The target, the cell cycle response regulator DivK: MAKILIIEDNITNMKLASFLLERYGHTVLQAMEAETGQQLAQKEKPDLILMDIQLPDRDGLTLTRMLKSDPATTSIKIIALTAFVMKGDEEKIRAAGCDGYIAKPFHHQEFMAVIEAALT

The starting binder, a nanobody: QVQLQESGGGLVQAGGSLRLSCAAAGRGFIIKIRGWFRQAPGKEREFVGTMVIATGRIYYADSVKGRFIISRDNAKNTVYLQMNSLKPEDTAVYYCAALVRFVGESSLHWYWGQGTQVTVSS

Structure prediction before any mutation:
């Protein structure tokens, strides 16, 4: 199927997302910090990144802008994971270059539908 | 511009059925997901079900699985939600939704219809 990098510092969220993606036959790479995530994106060239917006070492939107501005990683699809989608939040996510978003807490079936849509 | 138009809402007795329709119109985009969400008074908008267009795979919320059926008519660019065995808990405004990608762009955007009221009386 696809190689998917999850950049998420919450272990429970990481385990849930990994379980769902692996259940559907995807290969999952995990990063608990933005710096590790950036290195894996550059080395492994995943098909898609799930990007937690709030990370311990760097704002996830800042990392998104970096990856999208670098020719080596600009083609990687990036789906934001966000706790809220309030007025203005969607605009910030899109402006950073994200290819979509999934609100947390996410419904398992909605999560998989968006991932499948993003990969096709 | 993405245009979504719902129809088919109304009042129905518990145990009854309704069929909602959602026609899509506009140019310059590719629809990746068609689906349905709902919102009851005082609650957040809730996922009901979606069809991933490229694969035809349909995802349903557990609360509606087995009772609701999503289908499509490509000739009319229309998606349906057949709602069977309706319960008072299904009372909500039902929104059709589309996740689209505009031609020449990579990002996905959600668009919503105006909503149609479904009321299930006991």
């Amino acid at each position: 199927m696809a190689k998917i990098l999850i950049i998420e510092d919450n272990i429970t969220n990481m385990k849930l997302a990994s379980f769902l993606l692996e259940r559907y036959g995807h290969t999952v790479l995990q990063a608990m910090e933005a710096e590790t995530g950036q290195q894996l994106a550059q080395k492994e060239k995943p098909d898609l990144i799930l990007m937690d917006i709030q990370l311990p070492d760097r704002d996830g939107l800042t990392l998104t802008r970096m990856l999208k501005s670098d020719p080596a990683t600009t083609s990687i699809k990036i789906i934001a994971l966000t706790a809220f989608v309030m007025k203005g939040d969607e605009e910030k996510i899109r402006a950073a270059g994200c290819d979509g978003y999934i609100a947390k807490p996410f419904h398992h079936q909605e999560f998989m539908a968006v991932i499948e849509a993003a990969l096709t | 511009q993405v245009q979504l138009q719902e129809s088919g809402g109304g009042l129905v007795q518990a145990g009854g059925s309704l069929r909602l329709s959602c026609a899509a119109a506009g140019r310059g985009f590719i629809i990746k997901i068609r689906g349905w969400f709902r919102q009851a008074p005082g609650k957040e908008r809730e996922f009901v079900g979606t069809m991933v267009i490229a694969t035809g795979r349909i995802y349903y919320a557990d609360s509606v699985k087995g009772r609701f059926i999503i289908s499509r008519d490509n000739a009319k660019n229309t998606v349906y939600l057949q709602m069977n065995s309706l319960k008072p808990e299904d009372t909500a405004v039902y929104y059709c939704a589309a996740l689209v990608r505009f031609v020449g762009e990579s990002s996905l955007h959600w668009y919503w219809g105006q909503g149609t009221q479904v009321t299930v009386s006991s």

The site centred on a DivK helix carrying Glu110, Ala113, Val114, Glu116 and Ala117, which met the nanobody's CDR1, CDR2 and framework. CDR3 reached a neighbouring patch around DivK's Arg94, Asp99 and Tyr101. Residues are numbered sequentially along each chain, not by an antibody scheme.

All structures and binding outcomes here were computed, not measured. Each step made substitutions in the nanobody and compared the result with the baseline, the best design up to that point.

The first step was Leu108Asp in CDR3. The leucine rested against DivK's Ala118 and made a backbone-to-backbone hydrogen bond with its Asp99. The predicted consequence was weaker binding. Aspartate kept the backbone bond but lost Ala118, probably because a short, charged side chain suits that nonpolar spot poorly.

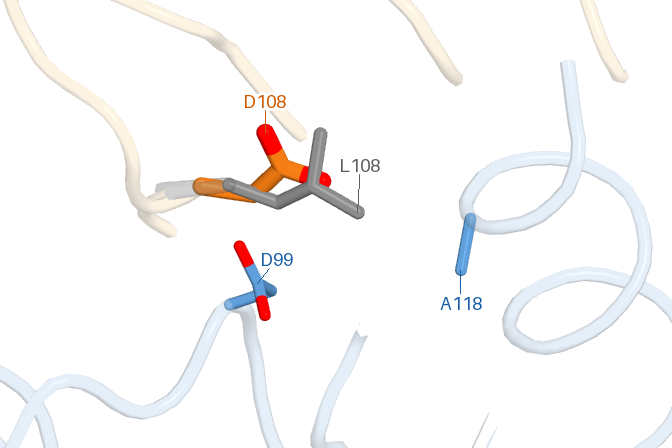
Leu108Asp beside Asp99 and Ala118, with the old side chain gray, the new one orange and the target's residues blue. Dashes in these pictures mark polar contacts in a single prediction; the text goes by what most predictions agree on, which may be fewer bonds.

Step two, Thr55Ser + Arg57Tyr, changed two CDR2 residues that held DivK's Glu116, the threonine by a hydrogen bond and the arginine by a salt bridge. With this pair, binding was predicted to be far poorer. The variant could not be placed reliably on the target. Losing the charge pairing is a plausible cause, though the two substitutions could not be separated.

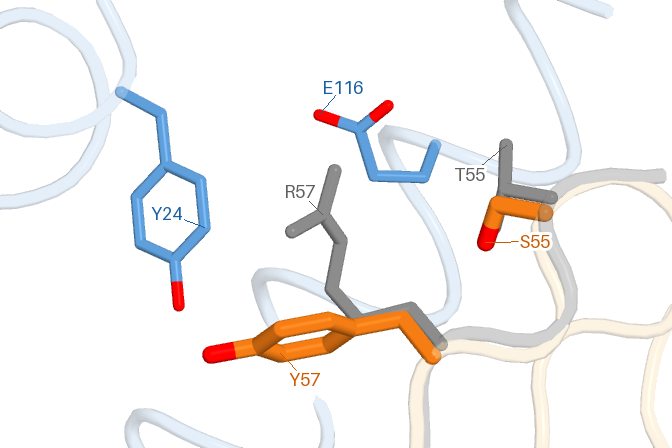
Thr55Ser + Arg57Tyr near the target's Tyr24 and Glu116.

Next came Tyr59Gln. This tyrosine lay across DivK's Gln109, Met112 and Ala113 and also hydrogen-bonded to Glu116. The computed verdict was strongly detrimental, and no trustworthy binding position emerged. Glutamine can form hydrogen bonds, but it presumably could not replace the broad face of the ring.

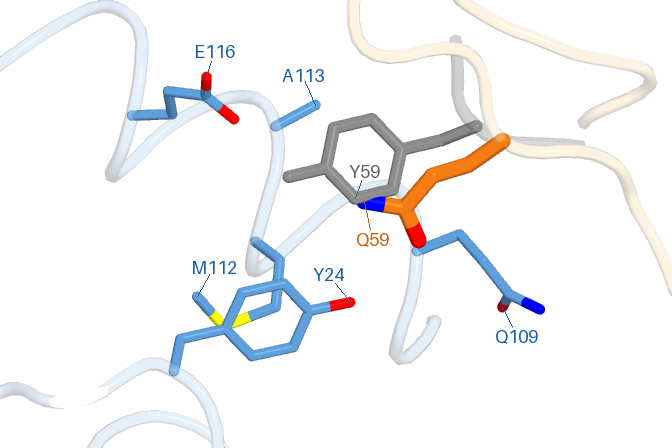
Tyr59Gln with the target's Gln109, Met112, Ala113 and Glu116.

Ser107Leu replaced a small CDR3 residue that sat against DivK's Asp99. With it, the modelled binder held the target much more firmly, and this became the baseline. The leucine nestled against DivK's Arg94, Cys98 and Gly100, while the binder's His109 traded its Arg94 contact for a hydrogen bond to Glu90. The larger, nonpolar side chain seems to have filled space that serine left open.

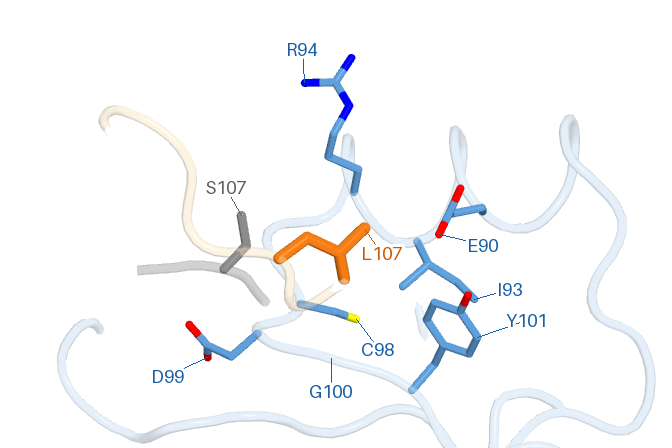
Ser107Leu among the target's Arg94, Cys98, Asp99 and Gly100.

Step five, Thr55Glu + Leu107Ala, changed both that new leucine and the threonine bonded to DivK's Glu116. The expected result was greatly weakened binding, with no dependable model of the complex. Either substitution could have been responsible, since glutamate would put a negative charge beside Glu116 and alanine would give up most of the leucine's bulk.

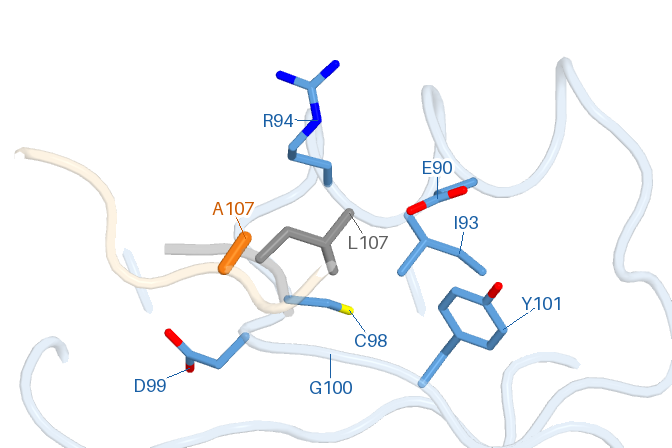
Leu107Ala near the target's Arg94, Cys98 and Gly100.

Val52Pro + Arg57Glu followed. The valine touched DivK's Ala113 and Glu116, and the arginine formed the salt bridge to Glu116. Binding with this pair was predicted to be much poorer, and the variant's placement was uncertain. Reversing the charge probably turned attraction into repulsion, and proline may also have distorted the start of CDR2.

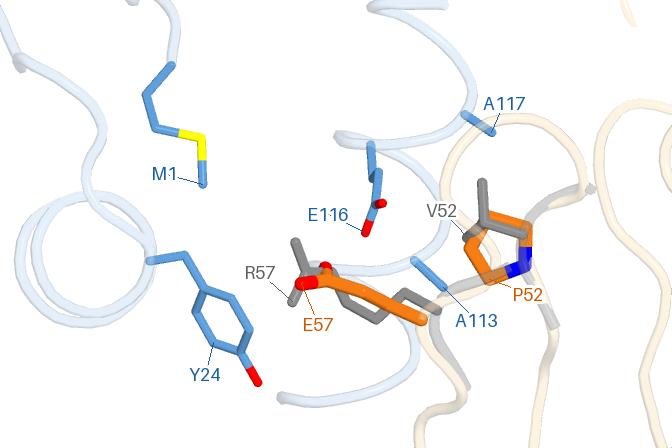
Val52Pro + Arg57Glu laid onto the earlier design's pose, near the target's Ala113, Glu116 and Ala117.

Step seven was Arg57Lys + Ser106Lys. Arg57 paired with DivK's Glu116, and Ser106 now hydrogen-bonded to the backbone of its Cys98. The prediction was heavily unfavorable. Lys57 lay against DivK's Tyr24 without forming the salt bridge, and the binder's Thr55 let go of Glu116 too. Lys106 bonded to the target's Gly97 backbone, close to the like charge of Lys68. The blame could not be divided, but a positive charge at 57 was apparently not enough to keep the Glu116 contacts.

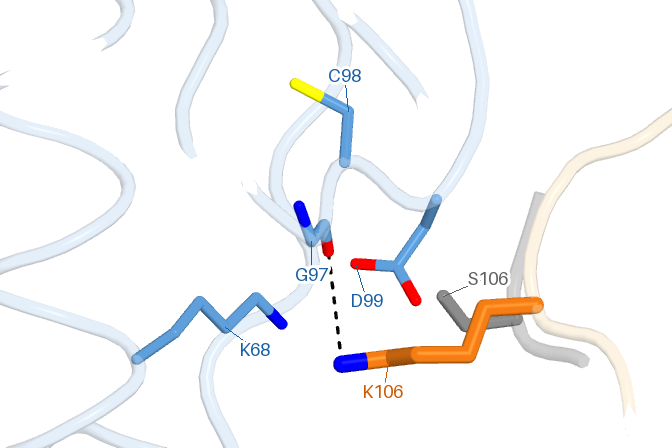
Ser106Lys near the target's Lys68, Gly97 and Cys98.

Arg57Leu + Glu105Lys changed the partner of DivK's Glu116 along with a CDR3 glutamate that had no consistent target contact. With both, the binder was expected to hold on far less firmly, and it found no convincing position. Leucine cannot form a salt bridge, which may explain the drop, while the lysine's share remained unknown.

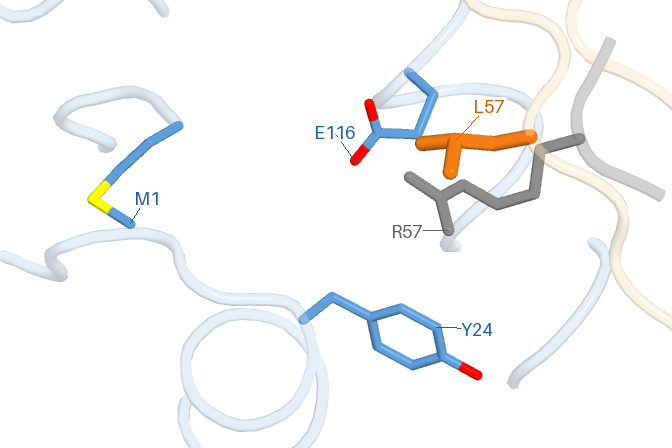
Arg57Leu near the target's Tyr24 and Glu116.

Step nine was Tyr59Thr. In this baseline, the tyrosine touched DivK's Tyr24 as well as Gln109, Met112, Ala113 and Glu116. The computed effect was a large loss of binding. Threonine made no lasting contact, and the binder's Phe47 came away from the target's His107 and Glu110. Despite new contacts from CDR3, the hydroxyl on so short a side chain seemed unable to stand in for tyrosine's.

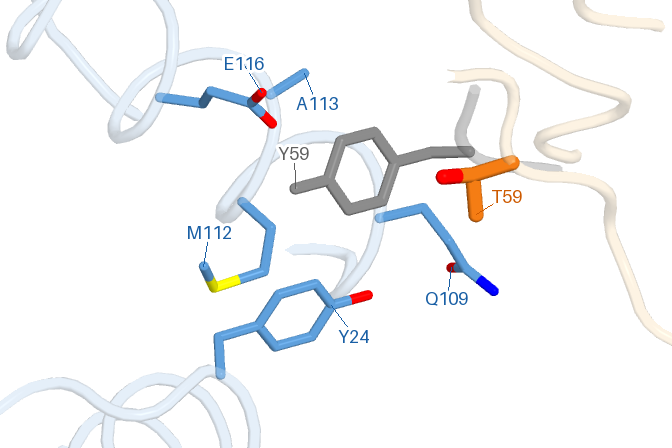
Tyr59Thr with the target's Tyr24, Gln109, Met112, Ala113 and Glu116.

Val52Tyr put an aromatic ring where valine met DivK's Ala113 and Glu116. Binding was predicted to be far poorer. The tyrosine touched only Glu116, the binder's Thr55 lost its hold on that residue, and Phe47 left DivK's Glu110. Salt bridges appeared from the binder's Arg45 to Glu110 and from its Glu105 to Arg94, but did not compensate. The ring was probably too large for this close fit against the helix.

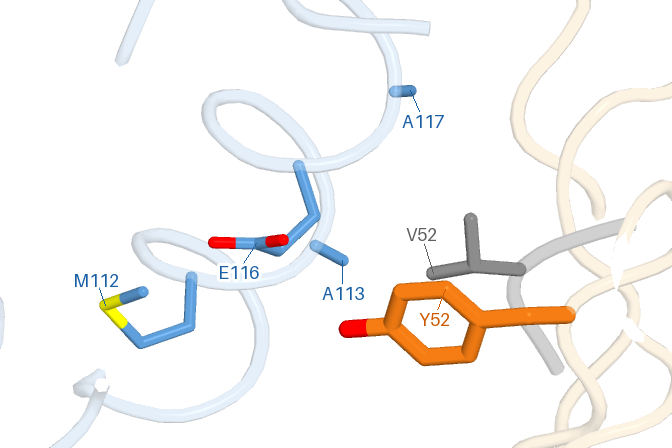
Val52Tyr beside the target's Ala113, Glu116 and Ala117.

Step eleven combined Ile33Met + Tyr59Ala. The CDR1 isoleucine sat on DivK's Ala113 and Ala117, and the tyrosine spanned its patch from Tyr24 to Glu116. The pair was computed to be highly detrimental. Methionine kept only Ala113, and alanine had no stable contact. Removing the ring fitted the earlier losses at 59, although the methionine may have contributed.

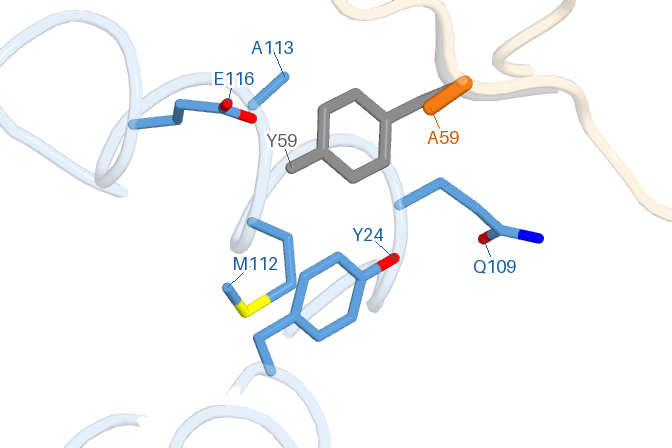
Tyr59Ala with the target's Tyr24, Gln109, Met112, Ala113 and Glu116.

Arg57Leu + Ser106Asn replaced the residues that bonded to DivK's Glu116 and its Cys98 backbone, respectively. The modelled binder held the target less firmly. Leucine still touched Glu116, but the salt bridge was gone, as were the hydrogen bonds to it from the binder's Thr55 and Tyr59. Asparagine only grazed the target's Cys98 and Asp99. The frayed network around Glu116 was a likely cause, though neither substitution was tested alone.

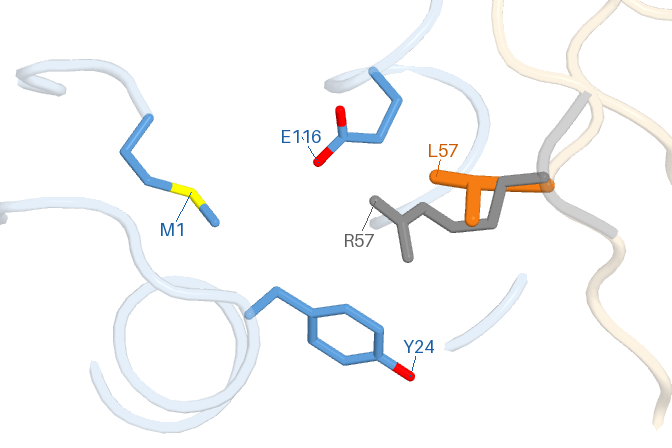
Arg57Leu with the target's Met1, Tyr24 and Glu116.

Leu108Met returned to the residue that touched DivK's Ala118 and bonded to the Asp99 backbone. The predicted consequence was stronger binding, and the substitution joined Ser107Leu in the baseline. Methionine kept both contacts and also reached the target's Ala117. Together with the aspartate result, this suggested that the spot favors a nonpolar side chain and has room for a longer, more flexible one.

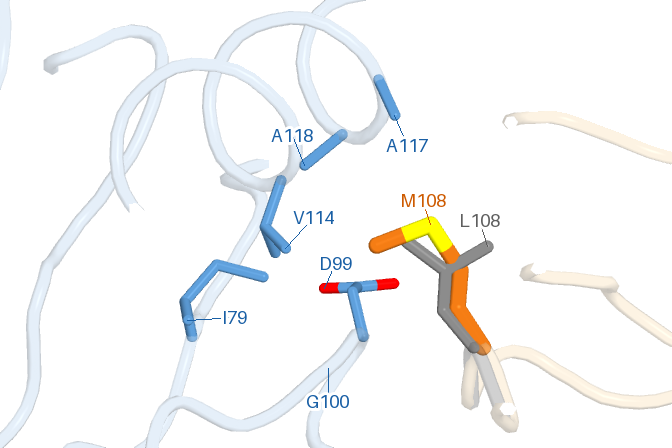
Leu108Met among the target's Asp99, Ala117 and Ala118.

Step fourteen made Arg57Tyr on its own, at the salt bridge to DivK's Glu116. Binding was expected to be much poorer. The tyrosine merely brushed the target's Tyr24, and the binder's Thr55 and Tyr59 both lost their hydrogen bonds to Glu116. This isolated change suggested that arginine, with its charge and forked hydrogen-bonding tip, helped keep the neighbouring contacts in place.

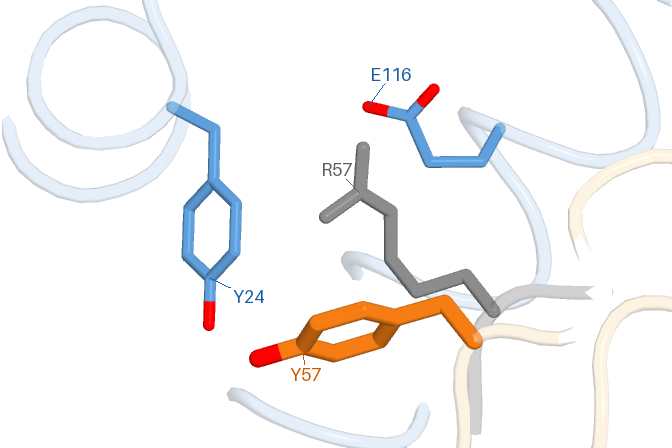
Arg57Tyr near the target's Tyr24 and Glu116.

Arg34Met changed a CDR1 residue with no regular target contact. The computed effect was negligible, and the baseline stayed as it was. Methionine also stayed clear of DivK, although the binder's Val52 picked up a contact with the target's Ala117. This position probably lay too far from the interface to matter much.

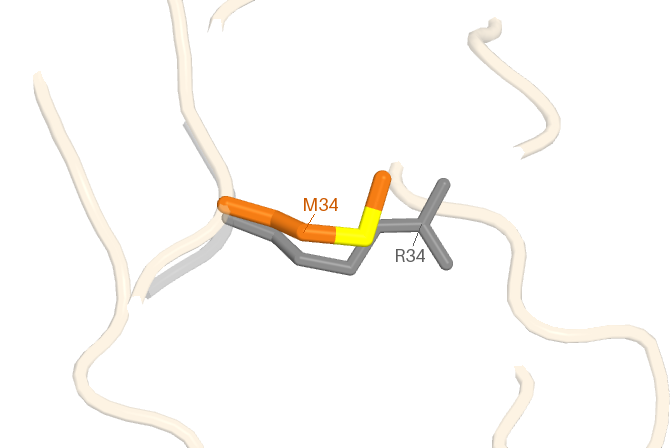
Arg34Met, with no target residue close enough to be drawn.

Leu99Met altered a CDR3 leucine that only skimmed DivK's Val114 and Ala117. The binder was predicted to hold the target about as firmly as before, so the change was not kept. Methionine settled against Val114, and the binder's Val52 and His109 gained contacts with DivK's Ala117 and Tyr101, respectively. Why these brought no benefit was unclear.

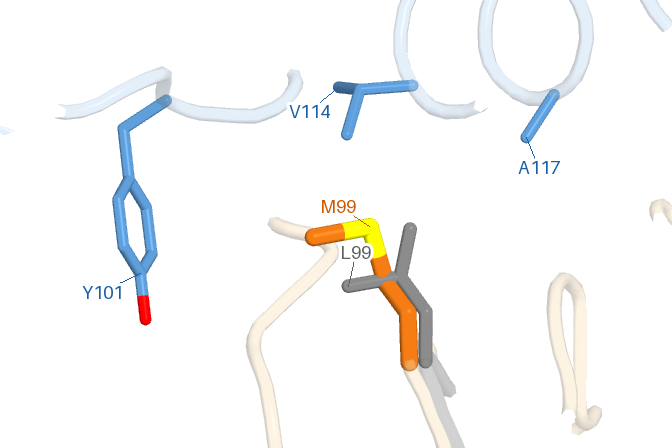
Leu99Met beside the target's Tyr101, Val114 and Ala117.

Step seventeen was Tyr59Pro, at the ring that covered DivK's Tyr24, Gln109, Met112 and Ala113 and bonded to Glu116. The modelled result was sharply weakened binding. Proline made no persistent contact. As with glutamine, threonine and alanine, the simplest explanation was the loss of tyrosine's surface and reach.

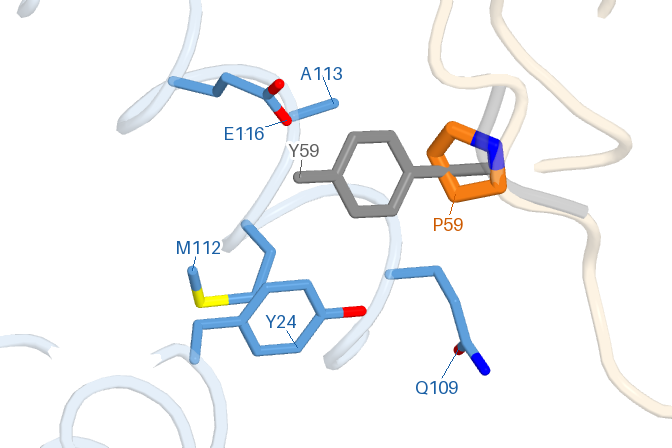
Tyr59Pro with the target's Tyr24, Gln109, Met112, Ala113 and Glu116.

Ser106Arg + His109Thr replaced CDR3 residues that hydrogen-bonded to DivK's Cys98 backbone and Glu90, respectively. With this pair, binding was predicted to be better, and both were carried forward. Arginine lay along the target's Lys68 and Gly97 and hydrogen-bonded to both the side chain and backbone of Thr74. Threonine made only glancing contact with DivK's Glu90, Arg94 and Tyr101. The bonds to Thr74, which neither lysine nor asparagine had made, may have outweighed the nearby positive charge of Lys68, but neither substitution could be credited alone.

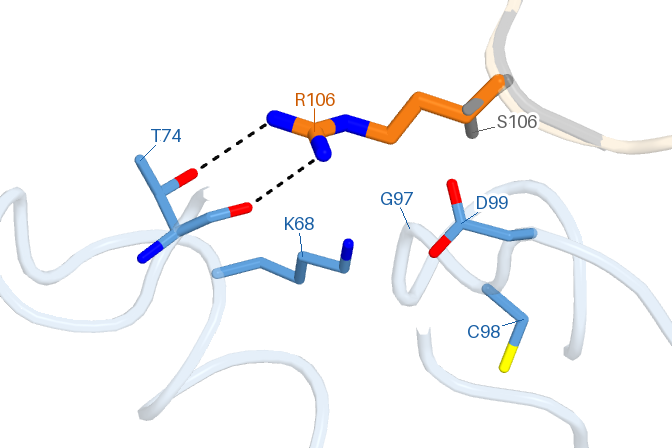
Ser106Arg among the target's Lys68, Thr74, Gly97 and Cys98.

The best design overall carried Ser106Arg + Ser107Leu + Leu108Met + His109Thr, all in CDR3. Its predicted binding was far better than that of the start, and its interface was modelled with confidence.

Its sequence: QVQLQESGGGLVQAGGSLRLSCAAAGRGFIIKIRGWFRQAPGKEREFVGTMVIATGRIYYADSVKGRFIISRDNAKNTVYLQMNSLKPEDTAVYYCAALVRFVGERLMTWYWGQGTQVTVSS

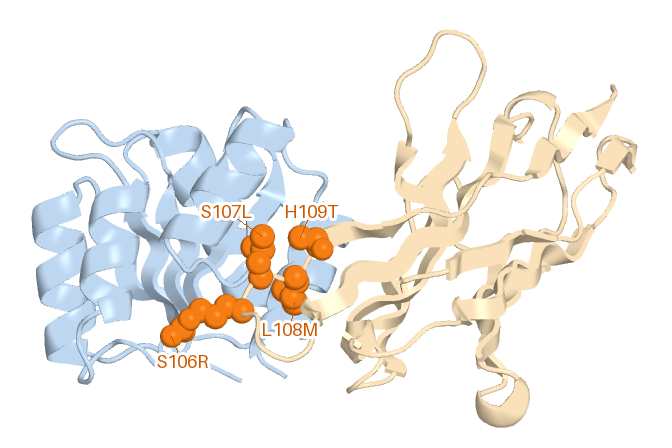
The whole final complex, with the target pale blue, the binder pale orange and the side chains that differ from the start as orange spheres.

Against DivK, the predictions favor a binder that surrounds the target's Glu116 with Thr55, Arg57 and Tyr59. Position 57 appears to need arginine and position 59 tyrosine, since every variant replacing either fared worse. A compact valine at 52 and isoleucine at 33 fit against the target's Ala113 and Ala117, while the framework's Phe37 and Phe47 cover its Glu110.

In CDR3, the predictions favor leucine at 107, against DivK's Arg94, Cys98, Gly100 and Tyr101, and methionine at 108, over its Ala117 and Ala118, with the backbone bond to Asp99 intact. Arginine at 106 is favored in combination with threonine at 109. The things to avoid are a bulky ring at 52, aspartate at 108, a smaller residue at 59 and, probably, any negative charge facing the target's Glu116.